Editing an antibody Fv against a nuclease

The target was a nuclease, or possibly one domain of it: MTAPVVAPAFTYRAQVVRWVDGDTVDLRVDLGFYASSEQRCRLLFVDTPERGQPGQHEATAFSTGYAPPGTPVVIRSEKGADKYGRFLVELMSPTADRTVNVALIEAGLAKPYFGGKKES

The starting Fv, with each chain numbered sequentially rather than by an antibody scheme: VH: EVKLVESGGGLVQPGGSLRLACATSGFTFSDYGMSWVRQPPGKALEWLGFISDDDDEVTTEYSASVKGRFTISRDNSQSSLYLQMNTLRAEDSATYYCARDKERNENFLEYWGQGTLVTVSA VL: DIVMTQSPSSLAVSAGEKVTMNCKSSQSLLFERYKLNYLAWYQQKPGQSPKLLIYWAKYRESGVPDRFTGSGSGTDFALTISSVQAEDLAVYYCKQVEKGPTFGGGTKLEIK

Computed backbone of the complex, before any changes:
Amino acid sequence: MTAPVVAPAFTYRAQVVRWVDGDTVDLRVDLGFYASSEQRCRLLFVDTPERGQPGQHEATAFSTGYAPPGTPVVIRSEKGADKYGRFLVELMSPTADRTVNVALIEAGLAKPYFGGKKES
Amino acid sequence: EVKLVESGGGLVQPGGSLRLACATSGFTFSDYGMSWVRQPPGKALEWLGFISDDDDEVTTEYSASVKGRFTISRDNSQSSLYLQMNTLRAEDSATYYCARDKERNENFLEYWGQGTLVTVSA
Amino acid sequence: DIVMTQSPSSLAVSAGEKVTMNCKSSQSLLFERYKLNYLAWYQQKPGQSPKLLIYWAKYRESGVPDRFTGSGSGTDFALTISSVQAEDLAVYYCKQVEKGPTFGGGTKLEIK
Repeated sequence: MTAPVVAPAFTYRAQVVRWVDGDTVDLRVDLGFYASSEQRCRLLFVDTPERGQPGQHEATAFSTGYAPPGTPVVIRSEKGADKYGRFLVELMSPTADRTVNVALIEAGLAKPYFGGKKES
Repeated sequence: EVKLVESGGGLVQPGGSLRLACATSGFTFSDYGMSWVRQPPGKALEWLGFISDDDDEVTTEYSASVKGRFTISRDNSQSSLYLQMNTLRAEDSATYYCARDKERNENFLEYWGQGTLVTVSA
Repeated sequence: DIVMTQSPSSLAVSAGEKVTMNCKSSQSLLFERYKLNYLAWYQQKPGQSPKLLIYWAKYRESGVPDRFTGSGSGTDFALTISSVQAEDLAVYYCKQVEKGPTFGGGTKLEIK
């Protein structure tokens, strides 16, 4: 009997450093092997209002309340950085019942934005 | 102002070939996936195929009705989309539209051209 | 292929009336994780190209009046016009975008 090969997972422990806006967050990402990296990440699949647009402050406040600075979180980034060097993540607080990505859409504070890359 | 303009339609005999073009302006063409959609006179819309942006690898997808006969291509340097139609049949007679995705490759077709008429008739 | 079935095939109403037209898919269009559905609605007025009205089953495209509402989930979807106006004379198409996009057969709305 041969055990199956475990598929690669792009899931990392991280800590929130600060929210830049509703869909952009600075994270300290634990890479394992005593390595960590600070990265400016963007929430995958959501688009929050731009600066100066209605709802910008509400979206930022929501994300900050979901996971304040210092909060340990789990992130998933299926493909790493995009062509423009941006890391796209789904972010989950260990005390939440859904990702901040889903929570923002459910709260009406973000519109869905998949950037043309569909989940299969 | 996003603009899509189809051209190359006309009268062609069964078994013939025709190449349609879609000239685009008002957006960064290479950032968006594009589709071809047709509509026979008085009938429903039919999606024909899709070509992805070039953000990763350019890919294409076709409906079963045209796969193997039609080829979608793009020339990002000229901001143009093409449809090569081979082995044309009477049922291919329709107005052909090009359309741009709202969110690159999601196939929520936000902008449409005016269409070009293709008539396949003996 | 995912088959999209629209009903009714046509209807006529007076201006100001509420109308609902239906769209059924042969399999679920629900993206469970985000509770979003792979469905769009398009409007095609006589002699014109189609226009996107609704994406993700319920989000109005920019410039679409508030009287248009998309609803439903899974296999059953509806487009509702709360107070029909003369300019709403059109054929309305639903379209799935989950795999191999397919349109429904359309619902023709006439104003009597």

The site on the target comprised helical residues N101, V102, I105 and E106, strand residue E90, and loop residues L44, F45, K83, T99, A110 through G115, and K117. Every structure and binding outcome here was computed, and none was measured. The starting Fv, which served as the first lead, could not be placed reliably on the target.

1. Heavy-chain R104I was predicted to reduce binding relative to the current lead. It replaced a long, positive CDR-H3 side chain with a branched hydrophobic one. Neither version docked convincingly, so no contacts could explain the drop.

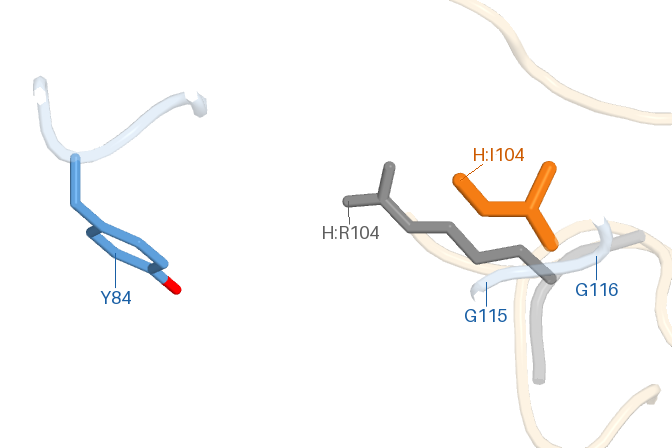
Heavy-chain R104I near target Y84, G115 and G116, with the old side chain in gray, the new one in orange and target residues in blue. Here and below, any dashes link polar atoms that lie close in one sampled model; the text counts only contacts that most of the models share.

2. With light-chain L36V, predicted binding was essentially unaffected. The edit shortened a hydrophobic side chain in CDR-L1, but the placement stayed uncertain, so it said little about what this position needed.

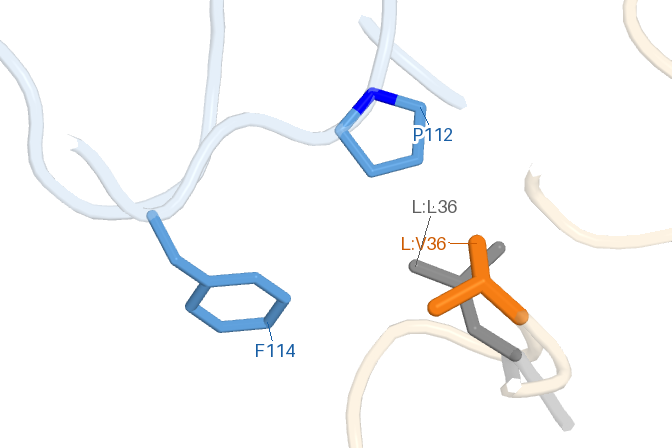
Light-chain L36V with target P112 and F114.

3. Light-chain R33E+K35P sent modelled binding up sharply, and this became the current lead. A credible complex now appeared, with light-chain P35 against target I105 and E106, and light-chain E33 against target V102. Proline may have stiffened CDR-L1 while offering the helix a compact nonpolar surface. E33 also sat near target E90, a like-charge pairing that would normally be unfavorable. The two edits were never separated, so neither could take the credit alone.

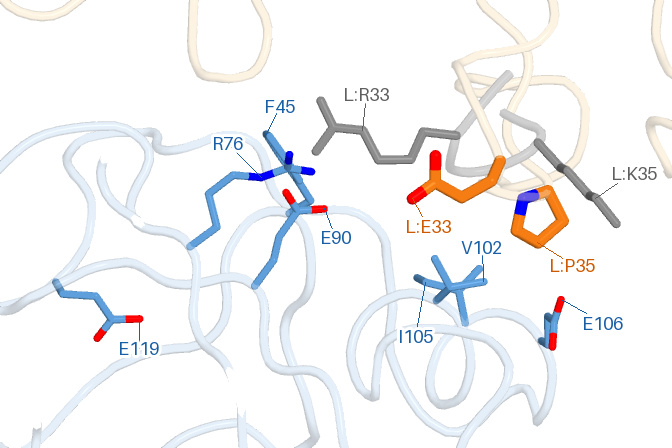
Light-chain R33E+K35P with target F45, R76, E90, V102, I105, E106 and E119.

4. Heavy-chain D55L+R104L was expected to bind far worse than the current lead. In CDR-H2, D55 had formed a salt bridge with target K83 and touched K117, whereas the uncharged leucine met K118 instead. Heavy-chain R104 had rested on target G115, and its replacement only grazed G115 and G116. Heavy-chain E103 and E106 also lost their contacts with target Y113 and F114, respectively. The broken charge pair and the loosened CDR-H3 could both have contributed.

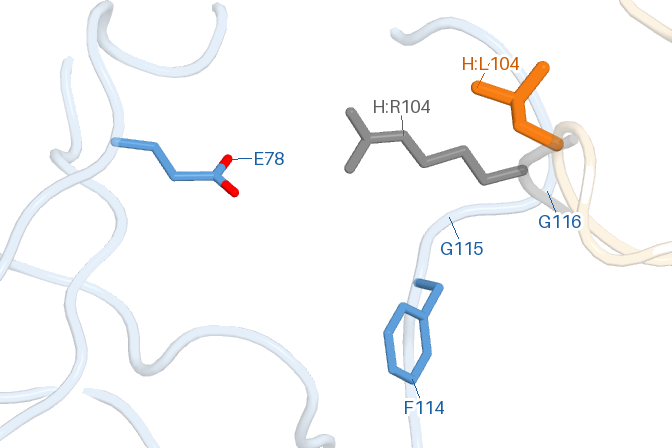
Heavy-chain R104L with target E78, F114, G115 and G116.

5. Heavy-chain D55V + light-chain Y34T made the Fv a much poorer predicted binder, and it no longer had a dependable placement. Light-chain Y34 had lain against target F45, N101 and V102 while hydrogen bonding to E90. Threonine kept a hydroxyl but lacked the ring and the reach. Valine at heavy-chain 55 could not form the salt bridge to target K83, so the blame could not be assigned to one edit.

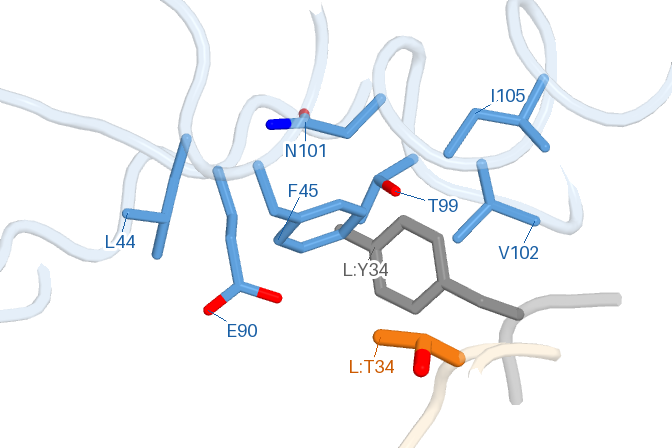
Light-chain Y34T with target L44, F45, E90, T99, N101, V102 and I105.

6. For light-chain Y59F, the computed change in binding was a decrease. This CDR-L2 tyrosine had contacted target K111 and P112, and without its hydroxyl the ring kept only P112. Elsewhere, light-chain Y34 gained target I105 while light-chain F31 lost target F45. The cost may have come from this small shift across the interface rather than from the hydroxyl itself.

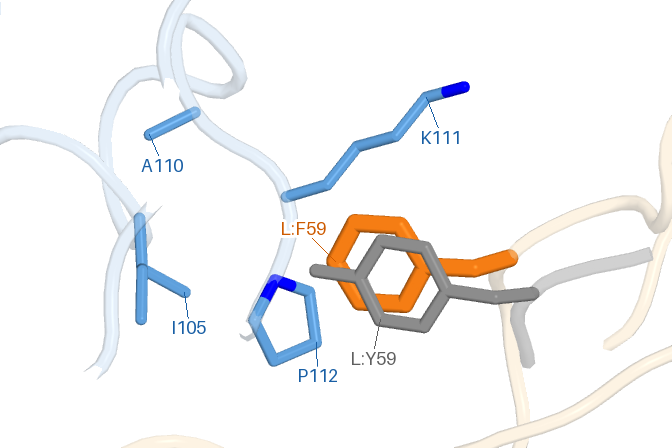
Light-chain Y59F with target I105, A110, K111 and P112.

7. The predicted effect of heavy-chain R104L + light-chain F31A+W56G was a large reduction in binding, with no trustworthy complex remaining. Light-chain F31 had touched target F45 and F114, and light-chain W56 had covered target P112 and F114. Alanine and glycine could replace little of that aromatic surface, which plausibly left the hydrophobic patch uncovered. The heavy-chain edit, which removed the arginine lying on target G115, may also have mattered.

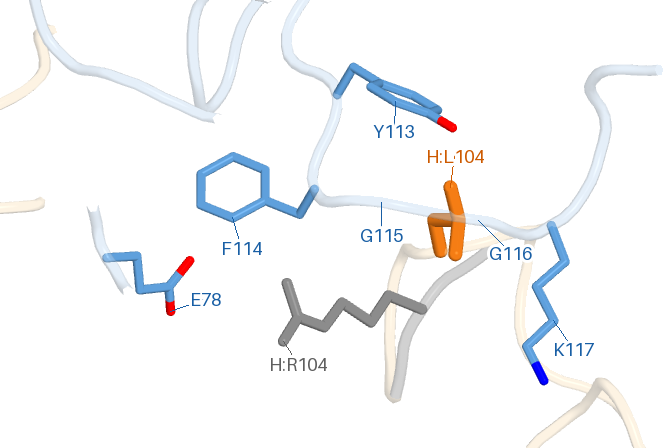
Heavy-chain R104L, laid onto the earlier design's pose, with target E78, Y113, F114, G115, G116 and K117.

8. As for heavy-chain D31Q+E103Q, modelled binding was about unchanged, and the current lead stayed. In CDR-H1, Q31 touched target K117 just as the aspartate had. Heavy-chain Q103 kept the contact with target Y113 and added a hydrogen bond to the backbone of F114. Neither negative charge seemed essential, and the extra bond brought no evident net gain.

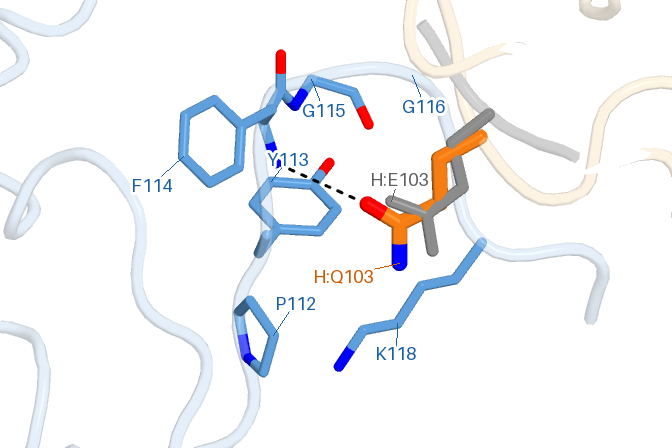
Heavy-chain E103Q with target P112, Y113, F114, G115, G116 and K118.

9. When heavy-chain D31S + light-chain F31Y+Y59S was applied, expected binding went down steeply and the docking became unreliable. Serine at light-chain 59 removed the ring that had met target K111 and P112. Tyrosine at light-chain 31 added a polar hydroxyl where phenylalanine had faced target F45 and F114. Heavy-chain 31, previously against target K117, was shortened too. Any of these could have hurt.

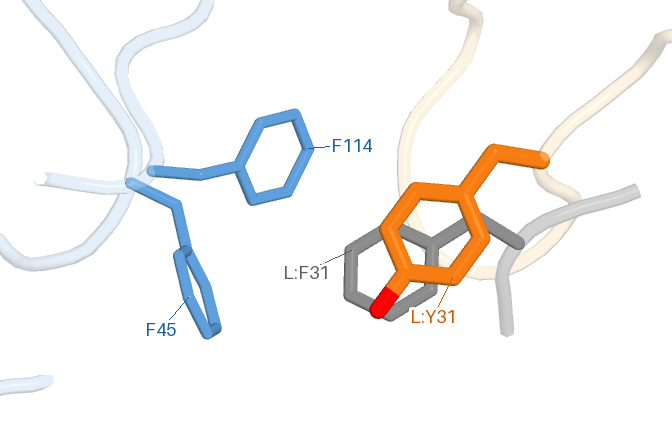
Light-chain F31Y with target F45 and F114.

10. Light-chain E33H+Y34V was predicted to bind far worse than the current lead, again without a believable placement. Histidine removed the negative charge near target E90, at a position that had also touched V102. Valine, however, could supply neither the tyrosine's hydrogen bond to E90 nor its broad contact with target F45, N101 and V102. Together with trial 5, this suggested that light-chain Y34 was an anchor, although it was never changed alone.

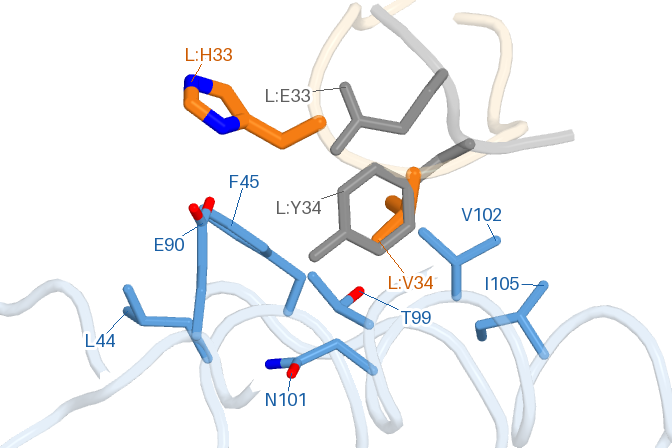
Light-chain E33H+Y34V with target L44, F45, E90, T99, N101, V102 and I105.

11. Light-chain Y59W made the Fv a poorer binder in the model. The larger ring kept the tyrosine's contacts with target K111 and P112 and also reached I105. The contacts did not explain the decline, but they showed that touching more of the target was no guarantee of a better prediction.

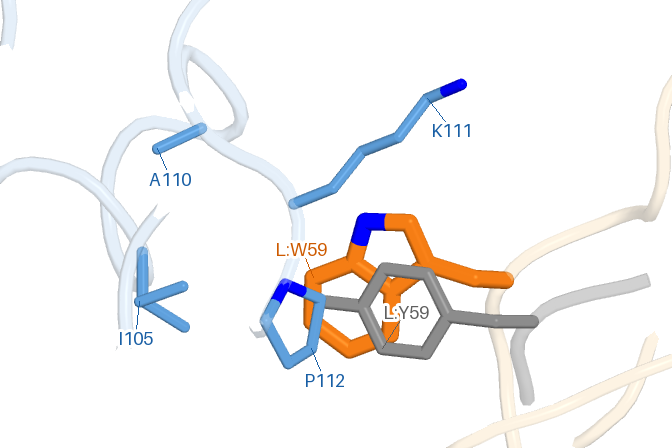
Light-chain Y59W with target I105, A110, K111 and P112.

12. For heavy-chain R104G, the computed change in binding was an increase, and this became the current lead. The arginine had leaned on target G115, whereas glycine formed a backbone-to-backbone hydrogen bond with target F114. Heavy-chain E106 lost its own contact with that residue. Having no side chain probably let CDR-H3 lie closer to the target's loop, which would also fit the poorer results of the variants with bulky isoleucine or leucine here.

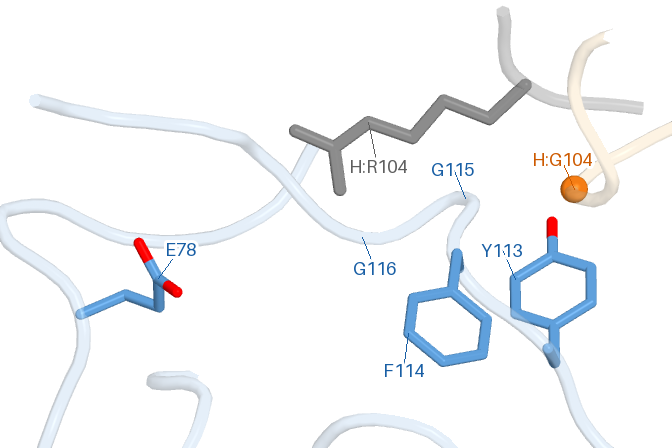
Heavy-chain R104G with target E78, Y113, F114, G115 and G116.

13. The predicted effect of light-chain Y59F, now on the G104 background, was roughly neutral, and it was not carried forward. Phenylalanine kept the tyrosine's contacts with both target K111 and P112, and light-chain Y55 gained a contact with P112. Set beside trial 6, this suggested that the hydroxyl was dispensable when the ring stayed seated, and that the same edit could fare differently as its surroundings changed.

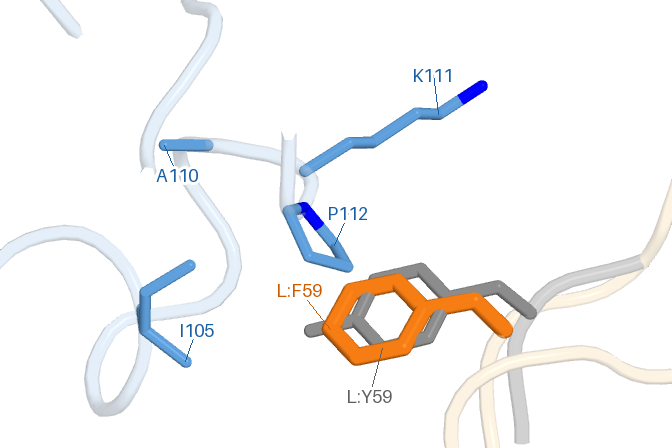
Light-chain Y59F with target I105, A110, K111 and P112.

14. With heavy-chain E106P + light-chain K58T+K99N, modelled binding improved, and all three edits were kept. None of the old side chains had a persistent target contact. Afterwards, heavy-chain P106 only brushed target F114, while light-chain T58 in CDR-L2 and N99 in CDR-L3 still had none. Direct contacts therefore did not account for the gain. A stiffer CDR-H3 or less positive charge facing a lysine-bearing site might have helped, but neither idea was isolated.

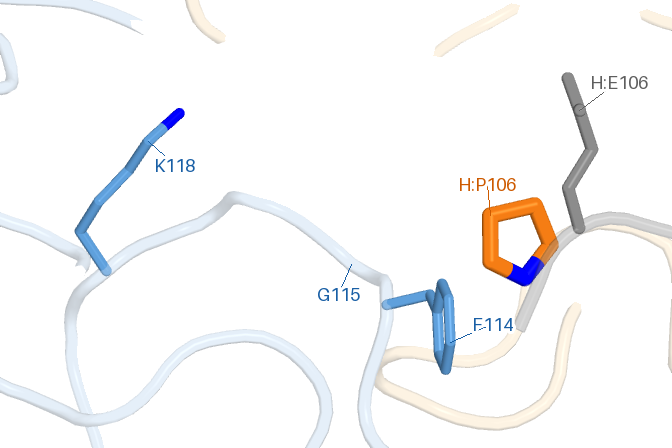
Heavy-chain E106P with target F114, G115 and K118.

The best design overall carried heavy-chain R104G+E106P and light-chain R33E+K35P+K58T+K99N. It was predicted to bind far better than the start, with moderate confidence in its interface.

Its sequence was: VH: EVKLVESGGGLVQPGGSLRLACATSGFTFSDYGMSWVRQPPGKALEWLGFISDDDDEVTTEYSASVKGRFTISRDNSQSSLYLQMNTLRAEDSATYYCARDKEGNPNFLEYWGQGTLVTVSA VL: DIVMTQSPSSLAVSAGEKVTMNCKSSQSLLFEEYPLNYLAWYQQKPGQSPKLLIYWATYRESGVPDRFTGSGSGTDFALTISSVQAEDLAVYYCKQVENGPTFGGGTKLEIK

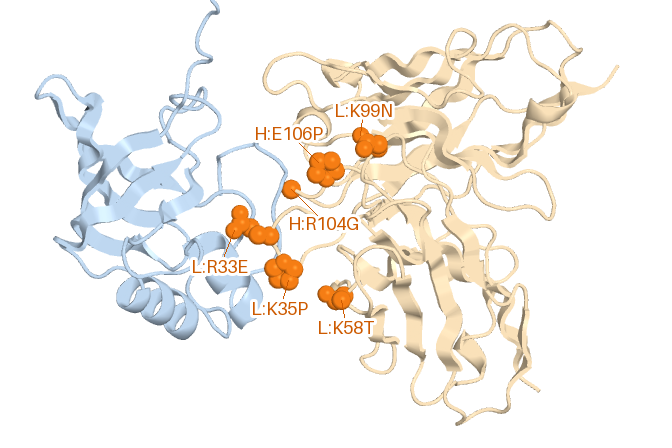
The whole final complex, with the target in pale blue, the binder in pale orange and side chains that differ from the start as orange spheres.

The predictions favored a light chain that covered the target's hydrophobic surface with rings and nonpolar side chains. Light-chain F31 bridged target F45 and F114, light-chain W56 covered P112 and F114, and light-chain L36 met I105, P112 and F114. Light-chain Y34 combined a ring against target F45, N101 and V102 with a hydrogen bond to E90, while light-chain P35 fitted the helix at I105 and E106. At light-chain 59, against target K111 and P112, tyrosine was the safest choice, and phenylalanine matched it in one background.

On the heavy chain, the models favored glycine at 104, whose backbone hydrogen bonded to target F114 and G115 in the final complex. Either glutamate or glutamine served at heavy-chain 103 against target Y113. An acidic CDR-H2 suited the target's lysines, with heavy-chain D55 pairing with K83 in an earlier lead and D53 with K117 at the end.

The predictions argued against tryptophan at light-chain 59 and bulky hydrophobic residues at heavy-chain 104. On the evidence of combined edits only, they also discouraged shrinking the light-chain aromatics or making heavy-chain 55 hydrophobic.